A minibinder against a bacterial CBS domain protein, worked through mutation by mutation

The target was a CBS domain-containing protein from bacteria, possibly shown here as just one domain of the full protein. The binder was a 73-residue helical minibinder.

Target sequence: MVPISEYAAVTVGTSLIDAVRVLERAQDAYTVSKYQHRAILVLSPEGQVVGKISQLRALKAIESDHEFGDEIDEMRKFNFSEDYIAQLRDKYRSRKKIIREDTLREAAAKKVEEFMQAPTPGEYVSEDCRLDTAIHKLVAGTHLSLLVTRDKEIVGILRISDVFAAVFHEMASLEY
Starting binder sequence: EEVRELSVKDHAELLLSDAFMKSFVAFVKRYGVYNFDESVSEWLSENGLKSIEELNDDQKRDFYDYLFDKFLQ

The predicted pose of the binder on its target:
């Protein structure tokens, strides 16, 4: 578990560009941070953790609406012809760059609450919870981390790497 | 089995013990990972350290994440 005090944070209302700057500074603060990929936290005005932002979440917020391959699949669901779909696809590809300056400016102005990873009920675990229960929550929910609570306060983050160390240490005690 | 029965809190304290960390490092090395000593020495040097015995608590947490990302994915 990593204590909350070891995480960089931003408040609700912070822009994507400012959140990315905070994320980059946090990685540099750990000397050579190329091996560290900590998310940053999003705090309410009252200081409560309301979400987190990983590098993947920041990248997803930069993607334009036109990265919607699913839009084409939706058109097939409504029985649009393949010829019509192909014409639209070619029209969009010929007119748009993959990443445009106006798309980057629009993304940079997004607020962190628009793209943060907000926790679900399954992503919380008490600090008094048994580790095997916490492992089950990570596996069953396909989570990379859990928020650790004490008396409804978030006090830390349990990482999959923390759990993996414990599991492999126990496996090493077996004769196989 | 004994570690799985620990609370999340007690497990977090166990990870900070030098004995547990050294045992886990020995385990990772034993899985036949070539260049383990060189890679770990490189990481220590990049963090301004000469040995794993010099790690503070936060650096131990970073070290577990490094070992997982480098050798166990």
């Amino acid at each position: 578990m990593v204590p909350i005090s070891e995480y960089a944070a931003v408040t609700v209302g912070t822009s994507l560009i400012d959140a990315v700057r905070v994320l980059e500074r946090a990685q540099d603060a750990y000397t050579v941070s190329k091996y560290q990929h900590r998310a940053i936290l999003v705090l309410s005005p009252e200081g409560q953790v309301v979400g987190k932002i990983s590098q993947l979440r920041a990248l997803k917020a930069i993607e334009s609406d036109h990265e919607f391959g699913d839009e084409i699949d939706e058109m097939r669901k409504f029985n649009f012809s393949e010829d019509y779909i192909a014409q639209l696809r070619d029209k969009y590809r010929s007119r748009k760059k993959i990443i445009r300056e106006d798309t980057l400016r629009e993304a940079a102005a997004k607020k962190v609450e628009e793209f943060m990873q907000a926790p679900t009920p399954g992503e919380y675990v008490s600090e008094d919870c048994r580790l095997d229960t916490a492992i089950h929550k990570l596996v069953a929910g396909t989570h990379l981390s859990l928020l650790v609570t004490r008396d409804k306060e978030i006090v830390g983050i349990l990482r999959i790497s923390d759990v993996f160390a414990a599991v492999f240490h126990e496996m090493a005690s077996l004769e196989y | 089995e004994e570690v799985r029965e620990l609370s999340v809190k007690d497990h977090a304290e166990l990870l900070l013990s030098d004995a547990f960390m050294k045992s886990f490092v020995a385990f990772v090395k034993r899985y036949g990972v070539y260049n383990f000593d060189e890679s770990v020495s490189e990481w220590l040097s990049e963090n301004g350290l000469k040995s794993i015995e010099e790690l503070n608590d936060d650096q131990k947490r970073d070290f577990y994440d490094y070992l997982f990302d480098k050798f166990l994915q």

Nothing here was measured in a lab: the structures and the effects on binding are all computational predictions.

In the starting model, the binder's first loop ran along the target's Glu127–Asp132 stretch. Backbone hydrogen bonds tied Arg4 and Leu6 to the target's Leu131, and Val8 and Lys9 to its Glu127. Binder helices 1 and 2 lay over the target helix that runs from about Ile160 to Ala172, with Leu15, Phe20, Phe24 and Phe27 facing it. Helix 4 covered the other side: Arg61 sat by the target's Val2 and Pro3, Asp58 and Asp62 paired with its Arg38, and Phe68 rested on Ile160, Ser161 and Phe164. In each round, mutations were tried on the best design so far, called the parent sequence below.

1. Round 1 put phenylalanine in place of Arg4 and tyrosine in place of Asp69. Under this pair, the interface with the target was predicted to become stronger, so both mutations were carried forward. Arg4, in the first loop, had made a salt bridge with the target's Glu170. Phe4 gave that up but kept the backbone hydrogen bonds to Leu131 and Asp132, and its ring settled against Ile135, Val167 and Glu170. In helix 4, Asp69 had only grazed the target's Tyr35 and His37, while Tyr69 lay against Gln36. A likely reason is that an aromatic ring suits the greasy Ile135/Val167 patch better than a charge does, though the two changes were not separated.

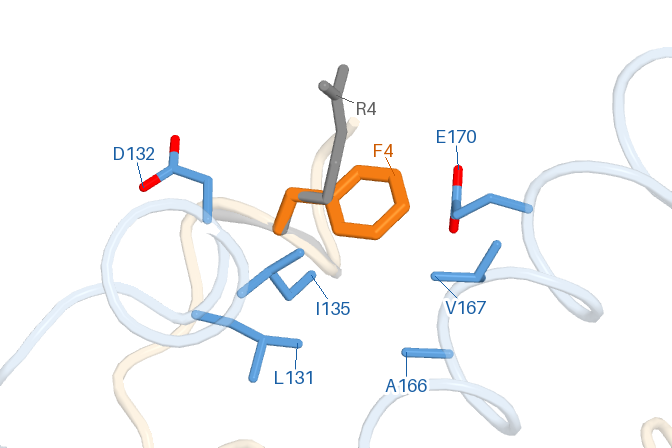
Phenylalanine in place of Arg4, with the old side chain in gray, the new one in orange and the target's Leu131, Asp132, Ile135, Ala166, Val167 and Glu170 in blue. Each close-up shows one of several predicted models, with close polar atoms joined by dashes; the text goes by what most predictions agree on, which may be fewer bonds.

2. Round 2 put isoleucine in place of Leu15 and glutamate in place of Arg30. Predicted binding after this pair was far worse than that of the parent sequence, which stayed as it was. Leu15, in helix 1, had rested on the target's Asp162; Ile15 touched Ala165 instead. Arg30, in helix 2, had only skimmed Ala172, and Glu30 had no lasting contact. The binder's Val3 also lost its contact with Ala166. Leucine and isoleucine are equally greasy, so side-chain shape may matter at position 15, but Glu30 could share the blame.

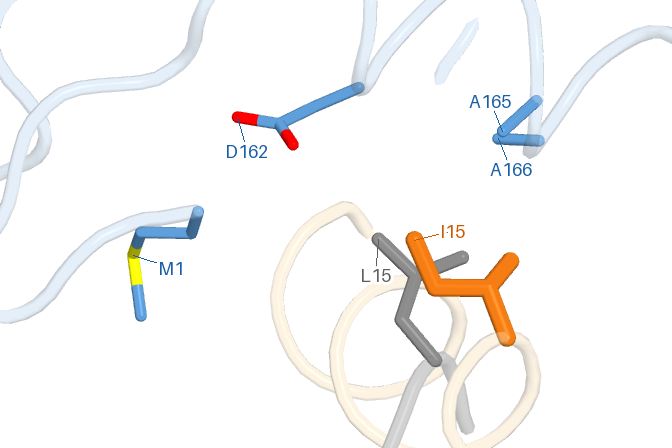
Isoleucine in place of Leu15, shown with the target's Met1, Asp162, Ala165 and Ala166.

3. Consider round 3: serine in place of Leu6 and leucine in place of Lys9, a pair predicted to worsen binding by a wide margin. It was dropped. In the parent sequence, Leu6 held the target's Leu131 through backbone hydrogen bonds. Lys9, at the start of helix 1, bonded to Glu127 through its backbone and lay alongside it. The variant's model was too uncertain to show what replaced those contacts. Losing a positive charge beside the acidic Glu127 may have hurt, but that is only an inference.

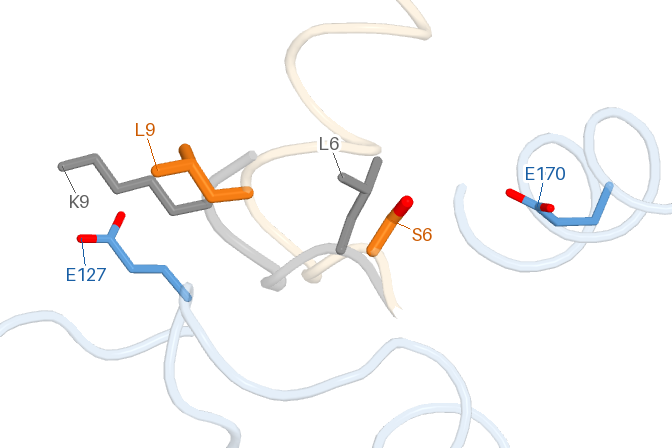
Serine in place of Leu6 and leucine in place of Lys9, shown with the target's Glu127 and Glu170.

4. Round 4 put methionine in place of Phe4 and methionine in place of Asp65. The predicted outcome for engagement of the target was a large loss, and the parent sequence was kept. Phe4 had been lying against the target's Ile135, Val167 and Glu170. Asp65, in helix 4, had a salt bridge with Arg159 and a hydrogen bond to Ser161. No reliable placement came out for either methionine. The simplest inference is that an uncharged side chain at position 65 cannot pair with Arg159; how much the loss of the ring at position 4 added is unknown.

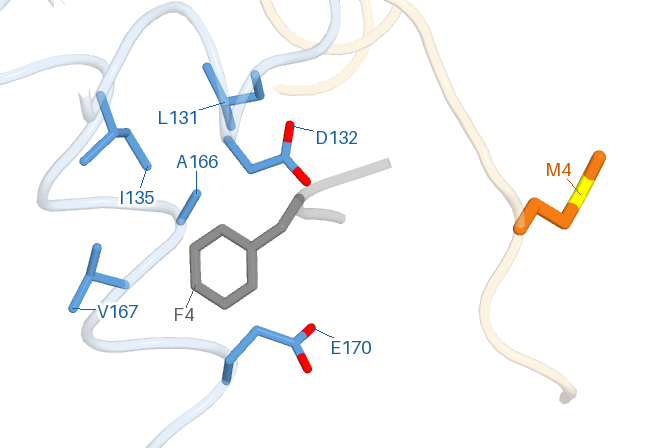
Methionine in place of Phe4, laid onto the parent sequence's pose, with the target's Leu131, Asp132, Ile135, Ala166, Val167 and Glu170.

5. Round 5 put isoleucine in place of Leu6 and phenylalanine in place of Val8. Of the two, the parent sequence and this variant, the predicted better binder was the parent sequence, by far. Val8, at the start of helix 1, had backbone hydrogen bonds to the target's Glu127 and Cys129, and its side chain nestled among Glu127, Cys129, Val148 and Leu158. The variant's own contacts could not be read with any trust. Phenylalanine is much bulkier than valine and may have been too large for that spot, although the change at Leu6 came with it.

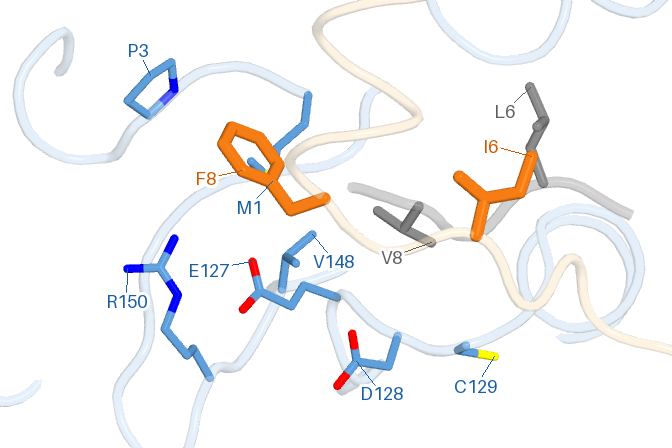
Phenylalanine in place of Val8 and isoleucine in place of Leu6, laid onto the parent sequence's pose, with the target's Met1, Pro3, Glu127, Asp128, Cys129, Val148 and Arg150.

6. Round 6 put lysine in place of Leu15 and methionine in place of Lys70. This variant probably bound the target far worse, by prediction, and was not kept. Leu15 had touched the target's Asp162, whereas Lys15 found no stable partner, despite the opposite charge nearby. Position 70, in helix 4, had no steady contact before or after. The whole binder shifted: Lys9 gained a salt bridge with Asp128, but Val3 left Ala166 and Glu170, and Phe4 lost its backbone bond to Leu131. A long charged side chain probably fits poorly where leucine had been.

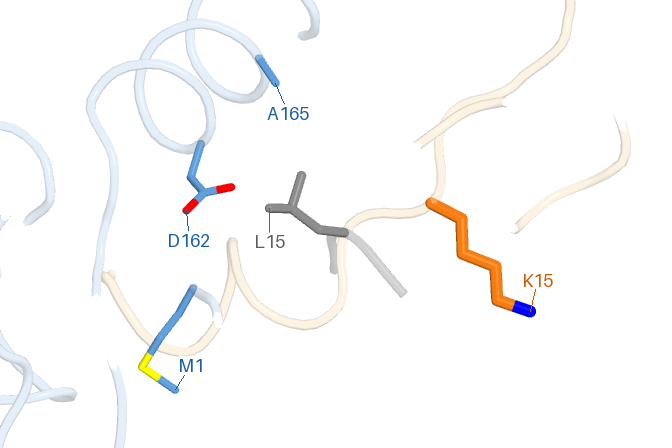
Lysine in place of Leu15, shown with the target's Met1, Asp162 and Ala165.

7. Round 7 put tyrosine in place of Leu6 and leucine in place of Tyr69. Under this pair, the interface was predicted to become far weaker, and the parent sequence stood. Tyr6 kept the backbone bonds to the target's Leu131 and even laid its side chain on that residue. Leu69 merely brushed Tyr35, where Tyr69 had rested on Gln36. Elsewhere, Glu2 gained a salt bridge with Arg130, while Val3 lost Ala166 and Glu5 lost Arg130. These mixed contacts do not explain so large a drop.

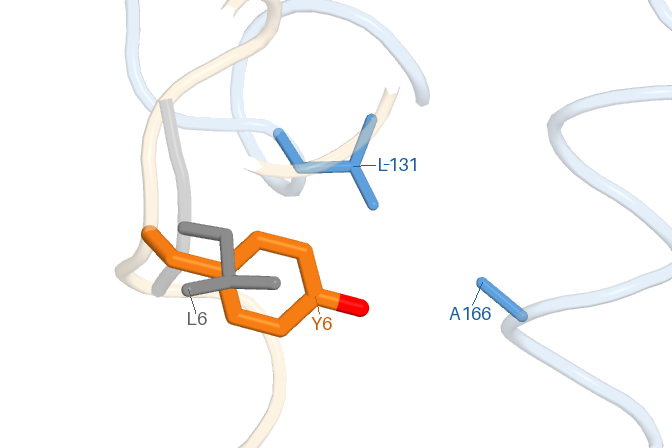
Tyrosine in place of Leu6, shown with the target's Leu131 and Ala166.

8. Round 8 put tyrosine in place of Val8 and leucine in place of Phe27. Predicted binding was far worse than that of the parent sequence, so neither mutation was kept. Val8 had sat among the target's Glu127, Cys129, Val148 and Leu158, and Phe27, in helix 2, against Phe168 and Ala172. The model gave no dependable position for either replacement. As with phenylalanine in round 5, bulk at position 8 is a plausible culprit, but the loss of the ring at position 27 is another.

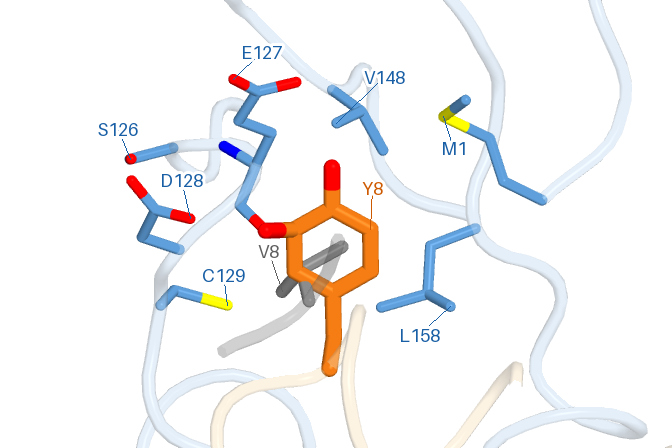
Tyrosine in place of Val8, shown with the target's Met1, Ser126, Glu127, Asp128, Cys129, Val148 and Leu158.

9. Consider round 9: arginine in place of Leu15 and lysine in place of Leu72, a pair predicted to worsen binding greatly. The parent sequence remained. Leu15 had touched the target's Asp162, and Leu72, near the end of helix 4, had covered Phe168. The variant's placement was too doubtful to compare contacts. Putting a charge where Leu72 met a greasy ring probably cost something, as may the charge at position 15.

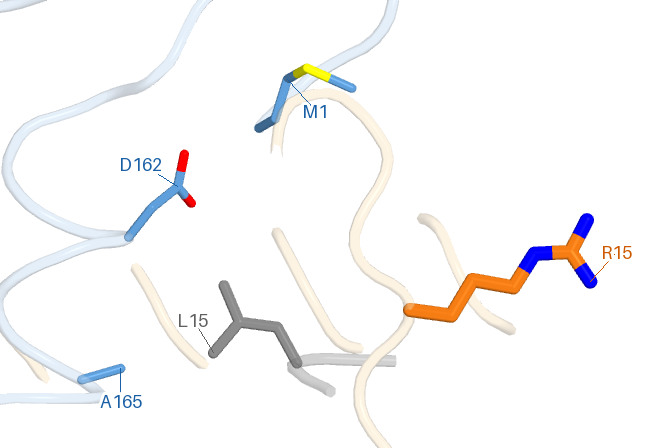
Arginine in place of Leu15, laid onto the parent sequence's pose, with the target's Met1, Asp162 and Ala165.

10. Round 10 put tyrosine in place of Arg30 and histidine in place of Tyr69. The predicted outcome for engagement of the target was a loss, a plain one rather than a large one, and the pair was dropped. Tyr30 held nothing steadily, and His69 no longer reached the target's Gln36. The binder shifted as well: His11 picked up a hydrogen bond to Glu170 and Leu14 met His169, but Val3 lost Ala166 and Glu170, and Phe4 lost its backbone link to Leu131. The smaller histidine ring may simply have been too short for Gln36.

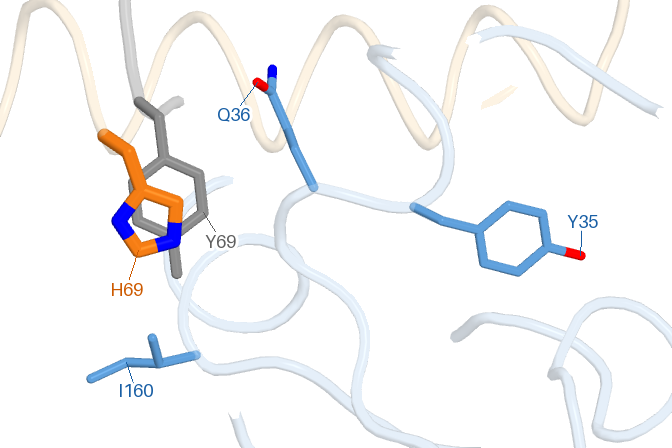
Histidine in place of Tyr69, shown with the target's Tyr35, Gln36 and Ile160.

11. Round 11 put tyrosine in place of Phe27 and leucine in place of Arg30. Of the two, the parent sequence was again the better predicted binder, by a wide margin. Tyr27 stayed on the target's Phe168 but lost Ala172, and Leu30 had no lasting contact. His11 gained a hydrogen bond to Glu170 and Leu15 reached Ala165, while Phe4 lost its backbone bonds to Leu131 and Asp132. The added hydroxyl probably sits awkwardly in a greasy spot, though Leu30 may have contributed.

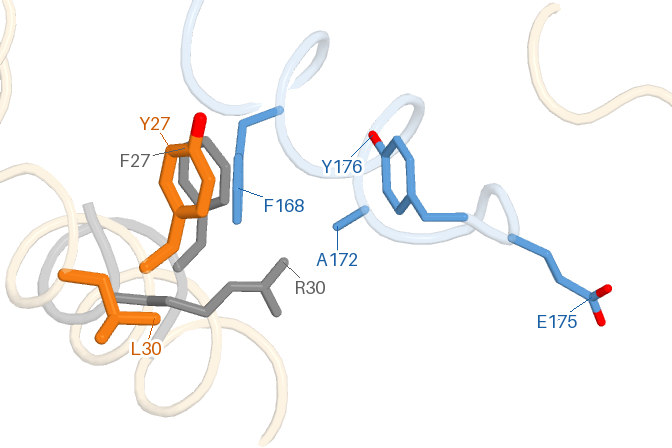
Tyrosine in place of Phe27 and leucine in place of Arg30, shown with the target's Phe168, Ala172, Glu175 and Tyr176.

12. Round 12 put methionine in place of Phe20 and phenylalanine in place of Asp65. This variant probably bound the target far worse, by prediction, and was set aside. Phe20, in helix 2, had lain against the target's Ala165 and His169; Asp65 had its salt bridge with Arg159 and hydrogen bond to Ser161. The new contacts could not be modelled reliably. Phenylalanine cannot replace that charge pairing, which fits the result of round 4, but Met20 was not tested apart from it.

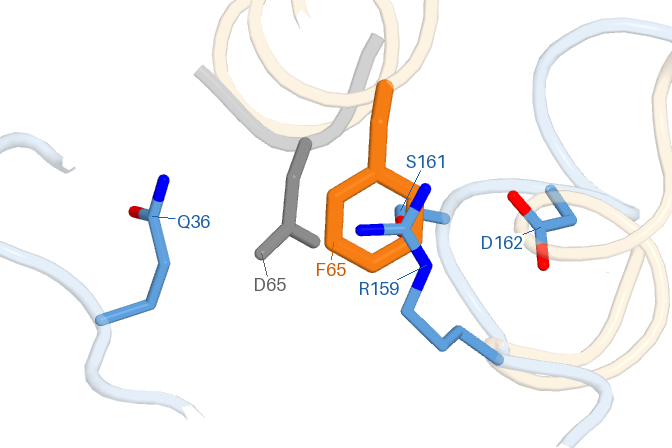
Phenylalanine in place of Asp65, laid onto the parent sequence's pose, with the target's Gln36, Arg159, Ser161 and Asp162.

13. Round 13 put asparagine in place of Val8 and threonine in place of Trp43. Under this pair, the interface was predicted to become far weaker, and the parent sequence carried on. Val8 had been in its pocket beside the target's Val148 and Leu158, while Trp43, in helix 3, had just touched Thr31. Again the model was unsure where the variant sat. Asparagine is polar, and that probably suits a spot lined by Val148 and Leu158 badly.

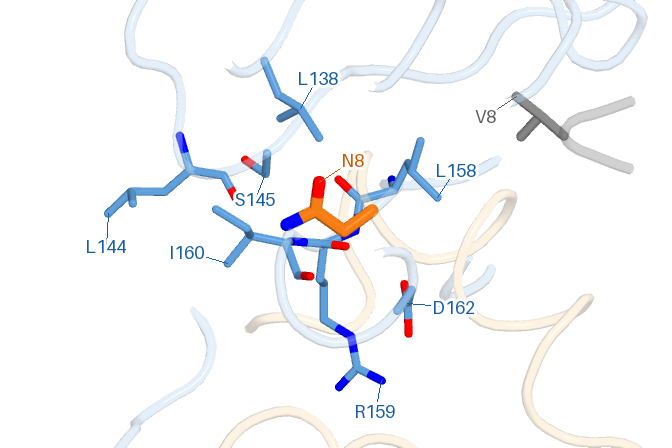
Asparagine in place of Val8, laid onto the parent sequence's pose, with the target's Leu138, Leu144, Ser145, Leu158, Arg159, Ile160 and Asp162.

14. Round 14 put isoleucine in place of Val8 and tyrosine in place of His11. Predicted binding was better than that of the parent sequence, so both mutations were carried forward. Ile8 kept the backbone bonds to the target's Glu127 and Cys129 and the contacts with Val148 and Leu158, and added Val125 and Ala134. Tyr11, in helix 1, stayed on Leu131, Asp162 and Ala166, and its side chain now hydrogen-bonded to the backbone of Ala166 as well as Asp162. Val3 regained a backbone bond to Glu170, and Phe4 reached Ala166. Isoleucine's slightly larger greasy side chain probably filled the spot better, but Tyr11 may deserve part of the gain.

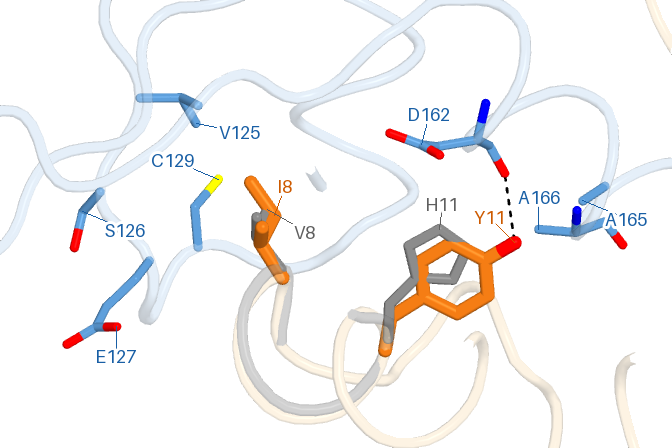
Isoleucine in place of Val8 and tyrosine in place of His11, shown with the target's Val125, Ser126, Glu127, Cys129, Asp162, Ala165 and Ala166.

15. Consider round 15: leucine in place of Val3 and glutamate in place of Lys70, a pair predicted to worsen binding, though not drastically. It was not kept. Leu3 still met the target's Ala166 and Glu170 and added His169, but the backbone bond to Glu170 disappeared. Position 70 touched nothing steadily either way, and Tyr69 lost Gln36. The larger leucine may have disturbed the loop's hold on Glu170.

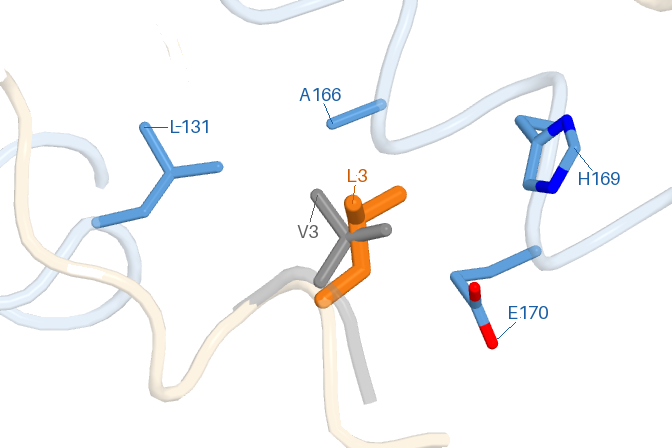
Leucine in place of Val3, shown with the target's Leu131, Ala166, His169 and Glu170.

16. Round 16 put methionine in place of Arg61 and tyrosine in place of Phe68. The predicted outcome for engagement of the target was a plain loss, and the parent sequence stayed. Arg61, in helix 4, had a salt bridge with the target's Glu6, a side-chain hydrogen bond to the backbone of Met1, and contact with Val2 and Pro3. Met61 kept only the backbone bond to Arg159. Tyr68 held Ser161 and Phe164 but lost Ile160, and Tyr69 again lost Gln36. Methionine has no charge to offer Glu6, which probably explains part of the loss.

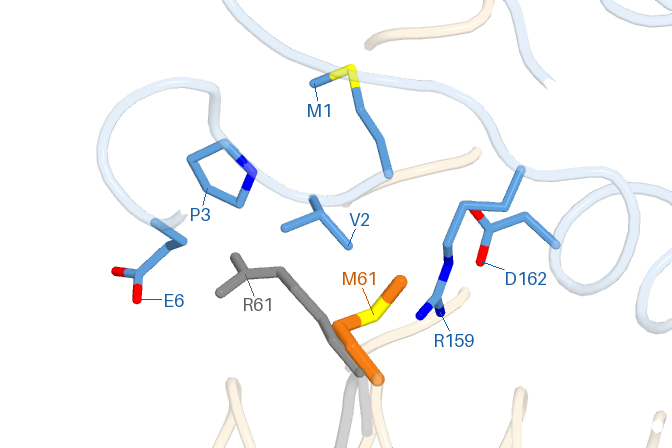
Methionine in place of Arg61, shown with the target's Met1, Val2, Pro3, Glu6, Arg159 and Asp162.

The best design was therefore the one from round 14, with Phe4, Ile8, Tyr11 and Tyr69. It was predicted to bind far better than the starting design, with a confidently modelled interface.

Final binder sequence: EEVFELSIKDYAELLLSDAFMKSFVAFVKRYGVYNFDESVSEWLSENGLKSIEELNDDQKRDFYDYLFYKFLQ

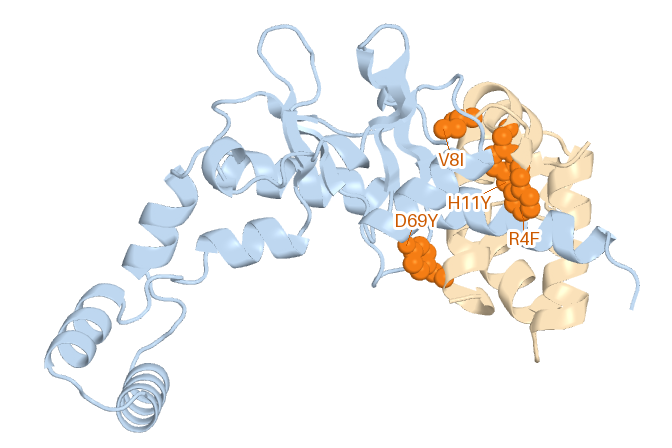
The whole final complex, with the target in pale blue, the binder in pale orange and the side chains that differ from the start as orange spheres.

What does this target want from a binder? The predictions favor a first loop that keeps its backbone bonds to the target's Leu131 and Asp132, with an aromatic side chain at position 4 over Ile135 and Val167. Position 8 seems to want a mid-sized, branched, greasy side chain: isoleucine came out ahead, while phenylalanine, tyrosine and asparagine all appeared in heavily losing pairs. Tyrosine looks good at position 11, though it was only tested alongside Ile8.

Along the target's 160–172 helix, the predictions favor keeping Leu15, Phe20, Phe27 and Leu72. Isoleucine, lysine and arginine at position 15 all came with large losses. On helix 4, they favor an acid at position 65 for Arg159, an arginine at 61 for Glu6, and a tyrosine at 69 beside Gln36. What to avoid, on this evidence, is charge in the greasy contacts, bulk at position 8, and greasy replacements for the residues that pair with Arg159 and Glu6. Every round changed two residues at once, so these are leanings for single positions, not proofs.